Researcher: The target is an imm11 family protein from Corallococcus, or possibly one domain of it. Its sequence is MNAPYPMSPQWPDRRALYDFQSNTLSLLIISRRCRDVLESGHHANIEFLPVTLLDHRGKVASPSYFIANIQGAVDCMDLERSIFRPEPLKPSTFASCSRLVLRDDRIPEDVELFRLSNGPTTYILKQSLKERLEAAGIQGAAFIPEHEYNSALY

The starting design is a 68-residue minibinder: HRSRRYSRYNDDDDGDDDDYDNYLIRPYYQDYDISRIETYRRGDYRYIELYDRDGNVVARFRRRRRDQ

Structure prediction before any mutation:
């Protein structure tokens, strides 16, 4: 998918719009086709806030993006097997996590995408949804296996 | 394939092995970054504006306030 004009003045030949938009705000900003894949499962816990992307001139680059606002969180972190530092002022959340181990028995069977309660900017994706996203050719994000996760590296 | 007493060491778990691993989502770095968000209300709408590092608006949205 391409914007009609470059998104950055530093890269005047680049018009590509990826399905996941990078940001430093820990938001999931996604294309309509990514949204369609997410909605093909029963994700009642996601609110989609439509967003208009603007190019570097302030003109519409795409009216078809969304913030995927995942509502709620799942309490499934194995605190005995994970290696993490709690937030001093919010000890129910981690400041950093160098080994993430999840308890699958705490994850509802019909949920494929959710926030981790101990890391509310951490988004967990089940393999089945990952495979559907990949089969649809959705681009712009890496999917990091749980056992490879380290918050210092991401 | 649930492990039994014959299971390989790295496959000896209580979980359902037909379920695949859990993953985290990390968007790739791109040629521009959305680095700031502002939210404000006017009338029946909540406005959300996303900015780059230089303070330019790079995305915008408004949403009708729900209920109340």
């Amino acid at each position: 998918m391409n914007a009609p004009y470059p998104m950055s003045p530093q890269w005047p030949d680049r018009r590509a719009l990826y399905d996941f938009q990078s940001n430093t705000l820990s938001l999931l900003i996604i294309s309509r086709r990514c949204r369609d894949v997410l909605e093909s499962g029963h994700h009642a816990n996601i609110e989609f806030l439509p967003v208009t992307l603007l190019d570097h001139r302030g003109k519409v680059a795409s009216p078809s993006y969304f913030i995927a606002n995942i509502q709620g969180a799942v309490d499934c972190m194995d605190l005995e097997r994970s290696i993490f530092r709690p937030e001093p002022l919010k000890p129910s959340t981690f400041a950093s996590c160098s080994r993430l181990v999840l308890r699958d028995d705490r994850i509802p069977e019909d949920v494929e995408l959710f926030r981790l309660s101990n890391g509310p900017t951490t988004y967990i994706l089940k393999q089945s949804l990952k495979e559907r996203l990949e089969a649809a050719g959705i681009q712009g994000a890496a999917f990091i296996p749980e056992h490879e996760y380290n918050s210092a590296l991401y | 394939h649930r492990s039994r007493r014959y299971s390989r060491y790295n496959d000896d778990d209580d979980g359902d092995d037909d379920d695949y691993d859990n993953y985290l989502i990390r968007p790739y770095y791109q040629d521009y970054d959305i680095s700031r968000i502002e939210t404000y209300r006017r009338g029946d709408y909540r406005y959300i504006e996303l900015y780059d590092r230089d303070g330019n608006v790079v995305a915008r949205f408004r949403r009708r306030r729900r209920d109340q």

Where does it sit?

Modeller: Its first strand runs between target residues 123–127 and 142–146. The following loop lies against target residues 18–24, and its fourth strand pairs with target residues 52–54. All the structures and binding changes here are computed, not measured.

Researcher: Do the binder mutations L24Y and Y32T make the association less stable?

Modeller: No, predicted stability is about the same, so the start remains the reference. Y24 keeps the backbone bond to target I144 but loses packing against target L100, T122, I124 and E146. T32 adds hydrogen bonds to target M7 and Q21, which may compensate.

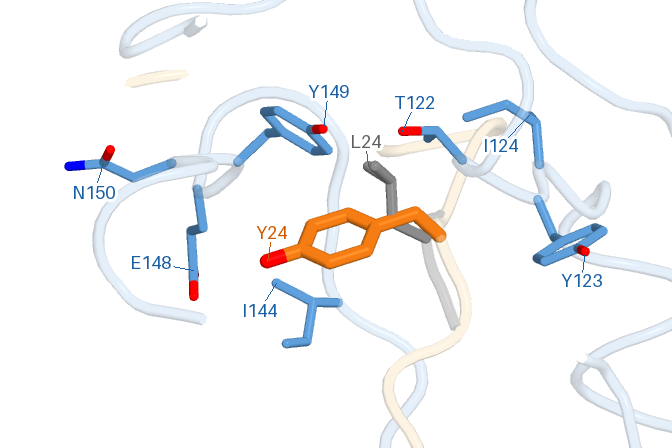
L24Y near target I124, I144 and Y149, with the old side chain gray, the new one orange and target residues blue. The close-ups each come from a single predicted structure, whose polar contacts are dashed; the text follows the consensus of the predictions, so the two can differ.

Researcher: Could Y29L with F61W weaken the interaction?

Modeller: Yes, it likely weakens it, and both are dropped. Y29 only grazes target S22, while F61 rests on target L49, P50 and V51. The variant has no reliable pose, so its contacts offer no explanation.

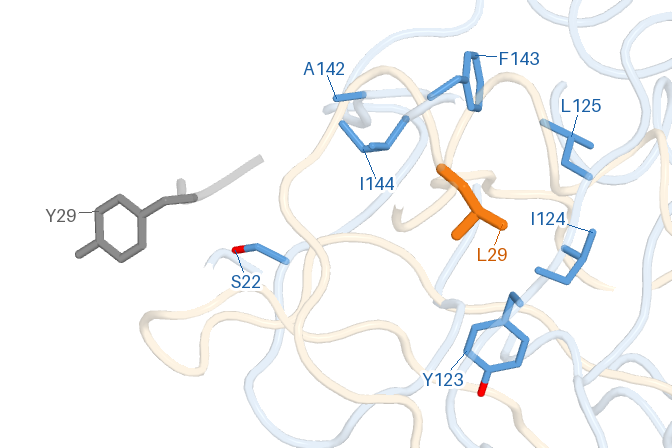
Y29L, overlaid on the earlier pose, near target S22 and F143.

Researcher: What's the effect of Y28S with F61H?

Modeller: Positive, by prediction, making this the reference. S28 gives up tyrosine's packing but keeps the backbone bond to target G140 and adds a hydrogen bond to target A142's backbone. H61 trades contact with target V51 for a hydrogen bond to target P50's backbone. Either new polar contact could be responsible.

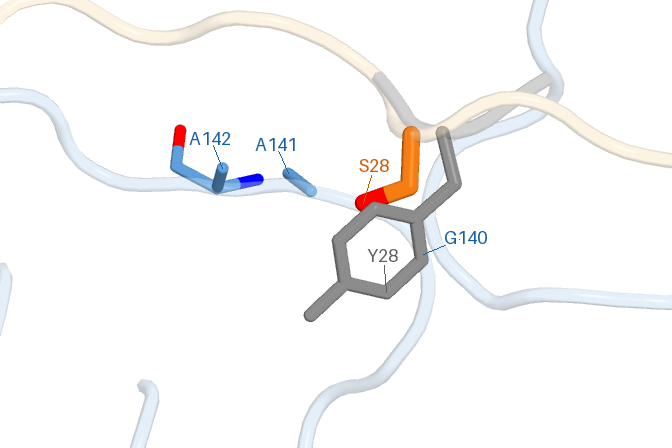
Y28S beside target G140, A141 and A142.

Researcher: Does Y32W with H61W hurt binding?

Modeller: Yes, it hurts predicted binding, so neither stays. W32 reaches target R15, L17, Q21 and L53, where tyrosine makes little contact. W61 keeps histidine's contacts and adds target V51, while binder P27 loses target S22. The extra bulk may be hard to accommodate.

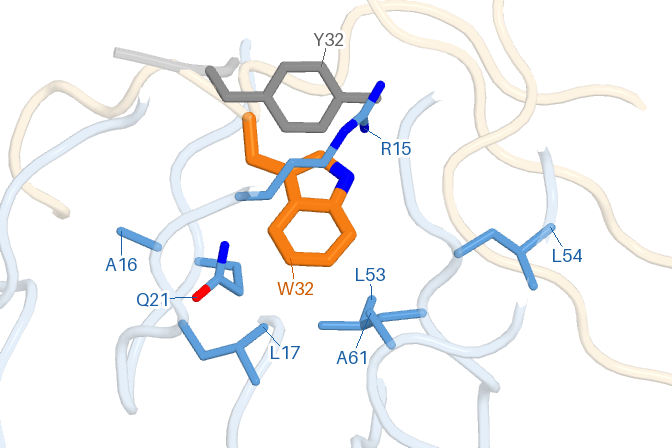
Y32W among target R15, L17, Q21 and L53.

Researcher: Does the R36H, V58Y variant gain or lose affinity against the reference?

Modeller: It loses predicted affinity and is set aside. Position 36 only skims target L25 either way. Y58 keeps the backbone pairing with target L54 and adds a hydrogen bond to target Q21, so the contacts don't account for the loss.

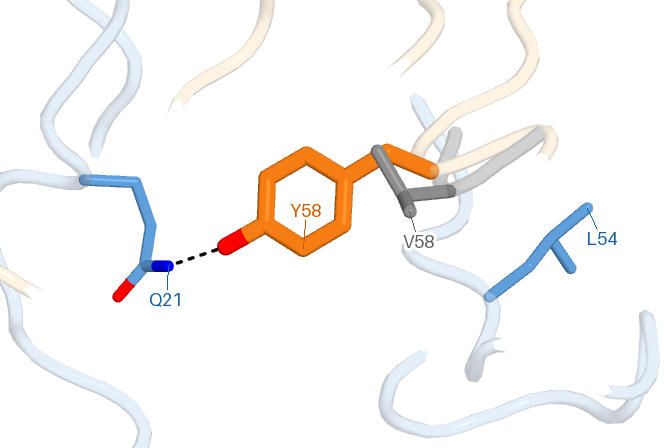
V58Y near target Q21 and L54.

Researcher: Does Y23K with S35K make the association less stable?

Modeller: Yes, much less stable in the prediction, with no dependable pose, so the reference holds. Y23 packs against target L125, Q127, K130, F143, I144 and P145, whereas S35 hardly meets the target. Swapping that ring for a positive charge beside target K130 is the likelier cause, though it isn't isolated.

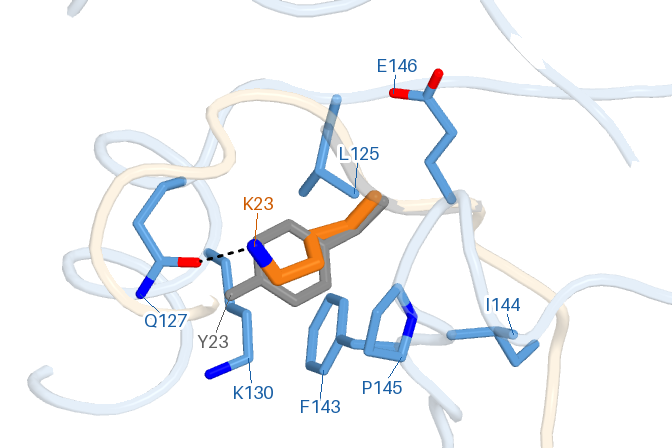
Y23K among target L125, K130, F143 and P145.

Researcher: Could L50F with A59P weaken the interaction?

Modeller: Yes, it likely does, and the pair is discarded. F50 picks up target L27, but P59 loses alanine's contact with target L53. The pose shifts, and binder V58 and R60 lose their backbone bonds to target L54 and T52. Proline may be distorting that strand.

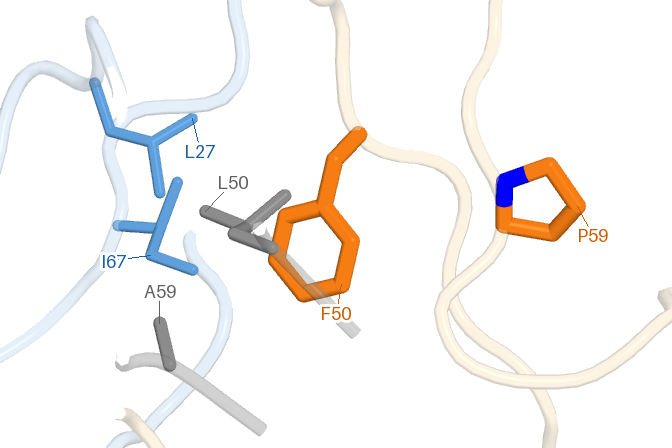
L50F and A59P near target L27 and I67, with the old binder overlaid on the new pose.

Researcher: What's the effect of Y32N?

Modeller: Strongly positive, as modelled, and it becomes the reference. Tyrosine only brushes target A16 and S22, and asparagine makes no consistent contact, so the contacts don't explain the gain. A small polar residue may simply suit this loop's shape.

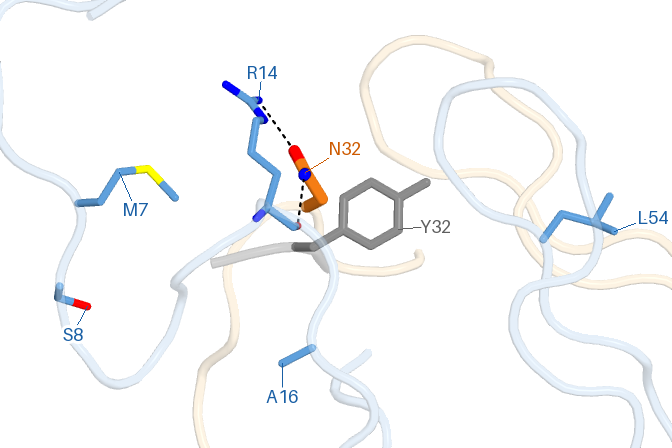
Y32N near target M7, R14 and A16.

Researcher: Does I25P with A59S hurt binding?

Modeller: Yes, predicted binding suffers badly and no convincing pose emerges, so neither is kept. I25 packs against target F20, L125 and F143 and pairs with target Y123's backbone, while A59 makes little contact here. Proline has no backbone NH for strand pairing, which makes it the main suspect.

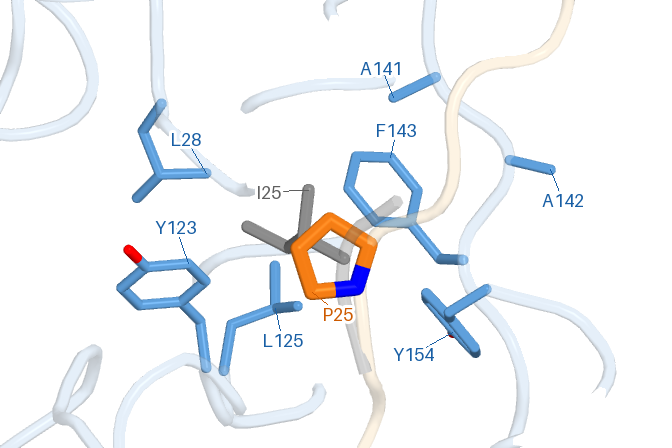
I25P among target Y123, L125 and F143.

Researcher: Does the Q30D variant gain or lose affinity?

Modeller: Neither; predicted affinity is conserved, and Q30 stays. Glutamine packs against target Y18, Q21 and S22 and hydrogen-bonds to target F20 and S22. The shorter aspartate only grazes target S22, so those contacts seem dispensable.

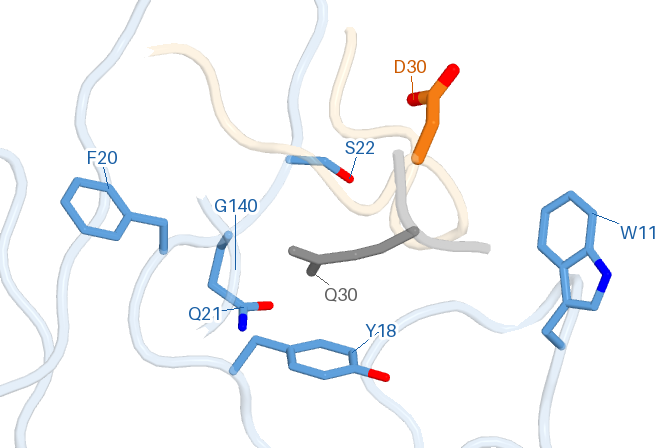
Q30D near target Y18, F20, Q21 and S22.

Researcher: Does Q30N with D33T make the association less stable?

Modeller: No, computed stability is about the same, and the reference is unchanged. N30 also loses most of glutamine's contacts. T33 keeps aspartate's hydrogen bond to target S22 and adds packing against target S22 and N23. The loop appears able to rearrange at little cost.

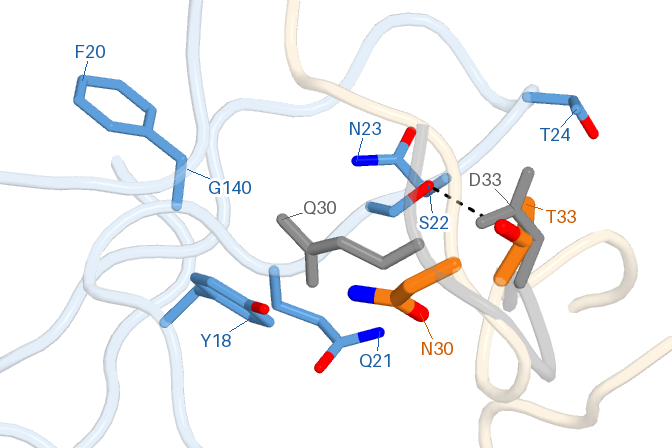
Q30N and D33T near target Y18, S22 and N23.

Researcher: Could D33T with I34S weaken the interaction?

Modeller: Yes, it likely weakens it greatly, so both are dropped. T33 still bonds to target S22. S34 keeps isoleucine's contacts with target N23 and T24 but loses the backbone bond to target S22. Since D33T is tolerated alongside Q30N, I suspect I34S; the branched side chain may brace the loop.

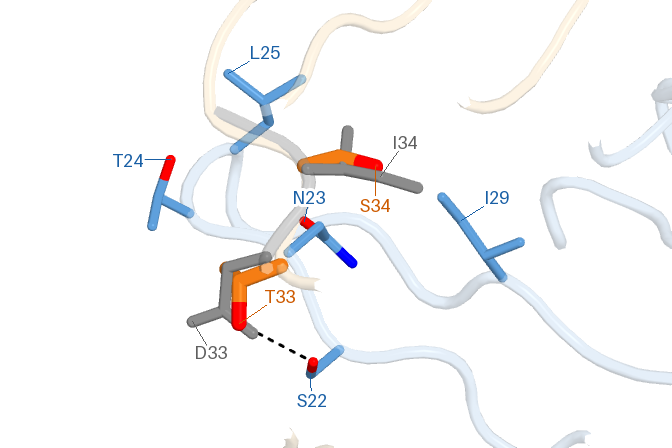
I34S and D33T beside target S22, N23 and T24.

Researcher: What's the effect of R5Y with I25E?

Modeller: Strongly negative in the prediction, with no trustworthy pose, and the reference stands. R5 has no lasting target contact. I25E would put a charge among the nonpolar target residues F20, L125 and F143, which is the more plausible cause.

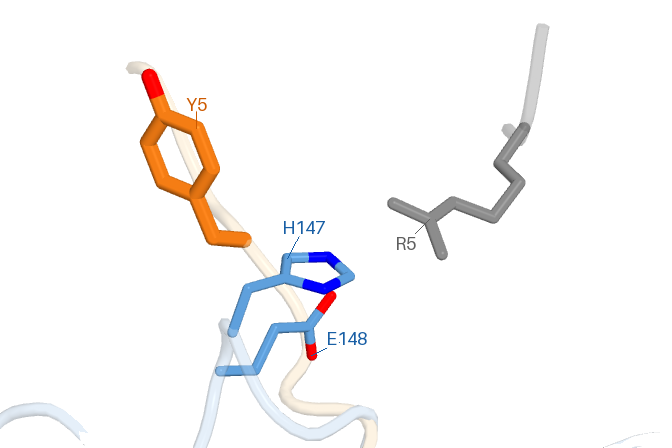
R5Y, overlaid on the earlier pose, near target H147 and E148.

Researcher: Does S28F with S35V hurt binding?

Modeller: No, it helps predicted binding, and both enter the reference. F28 keeps the backbone bond to target G140 and adds packing against target Y18 and A141. V35, like serine, only skims target T24 and L25, though valine generally suits strands. Binder N32 and I34 also gain contact with target Q21. The credit can't be divided.

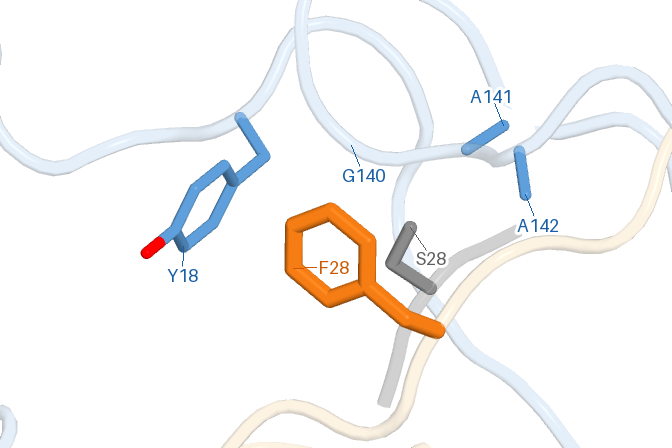
S28F beside target Y18, G140 and A141.

Researcher: Does the N56E variant gain or lose affinity?

Modeller: Neither; affinity is expected to hold, and N56 stays. Neither side chain engages the target consistently, so the added charge probably just faces solvent.

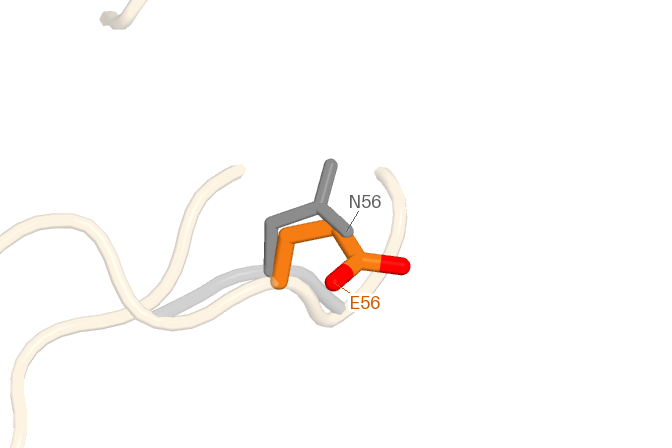
N56E, with no target residue close enough to draw.

Researcher: Does S3Q make the association less stable?

Modeller: No, modelled stability is about the same, and S3 is retained. This helix position makes no regular target contact with either residue, which probably explains the indifference.

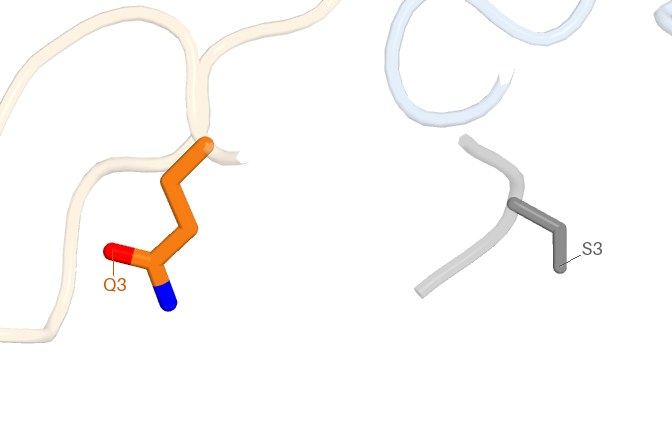
S3Q, with the old binder overlaid on the new pose and no target residue close enough to draw.

Researcher: Could N32L weaken the interaction?

Modeller: Yes, it likely weakens it sharply, so N32 stays. In the current reference, asparagine hydrogen-bonds to target Q21 through both backbone and side chain. Leucine loses those bonds and leans on target R15 instead. The two are similar in size, so polarity or backbone preference probably matters here.

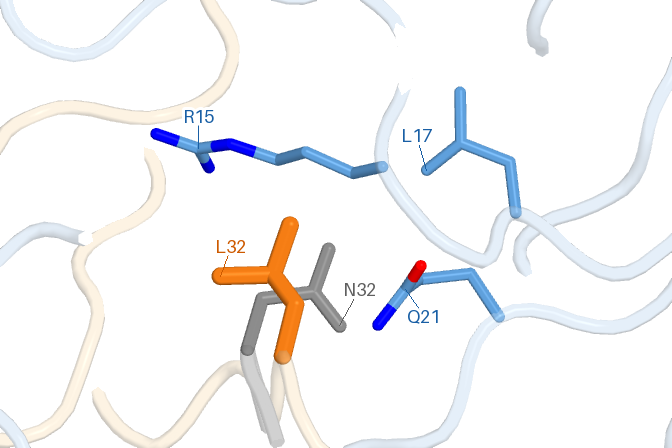
N32L near target R15, L17 and Q21.

Researcher: What's the effect of L24I with R60Q?

Modeller: Negative, by prediction, and neither is adopted. I24 keeps leucine's contacts, including target L100, T122, I124 and Y149, and Q60 keeps the backbone bond to target T52. Binder N32 and I34 lose their hold on target Q21, but the local contacts don't show why.

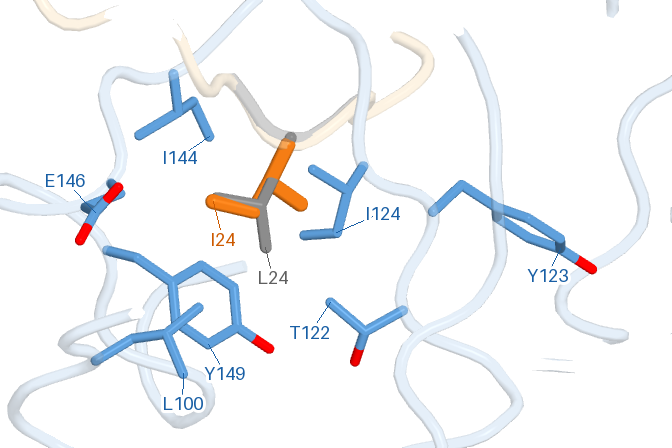
L24I among target L100, T122, I124 and Y149.

Researcher: Does F28P hurt binding?

Modeller: Yes, it hurts predicted binding severely, so F28 stays. Proline still touches target G140 and A141, but loses target Y18 and the backbone bond to target G140. Binder Q30 sheds contacts too. Tyrosine, serine and phenylalanine all make that bond, suggesting that the backbone matters more here than the ring.

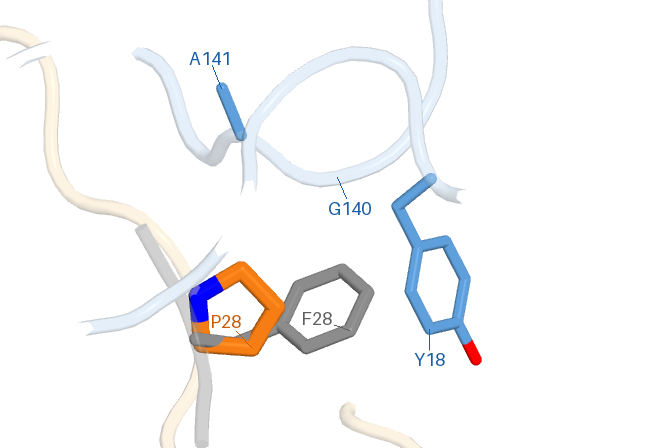
F28P beside target Y18, G140 and A141.

Researcher: Which design is best overall?

Modeller: The one carrying Y28F, Y32N, S35V and F61H relative to the start. Its predicted binding is far better, and its interface is modelled with confidence. Its sequence is HRSRRYSRYNDDDDGDDDDYDNYLIRPFYQDNDIVRIETYRRGDYRYIELYDRDGNVVARHRRRRRDQ

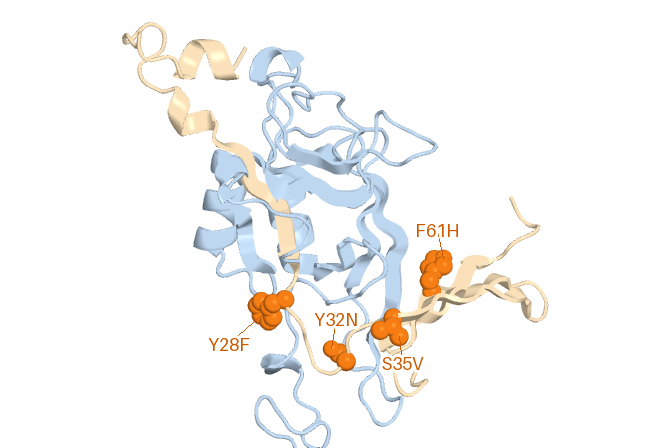
The final complex, with the target pale blue, the binder pale orange and side chains that differ from the start as orange spheres.

Researcher: So what does this target want from a binder?

Modeller: The predictions favor an unbroken binder strand at 21–26, paired with the target's backbone. Along it, N22 hydrogen-bonds to target D104, K126 and E146, aromatic Y23 lies against target L125 and F143, L24 covers target L100 and I124, and nonpolar I25 meets target F20 and F143.

In the loop, they favor a residue at 28 that bonds to target G140's backbone, small polar asparagine at 32 and isoleucine at 34, followed by valine at 35. The fourth strand should stay paired with target T52 and L54, with histidine at 61. Binder positions 3, 30 and 56 look tolerant.

They disfavor proline at 28 and leucine at 32. With less certainty, because these mutations come in pairs, they also disfavor proline at 25 or 59, charge at 23 or 25, serine at 34 and tryptophan at 32 or 61.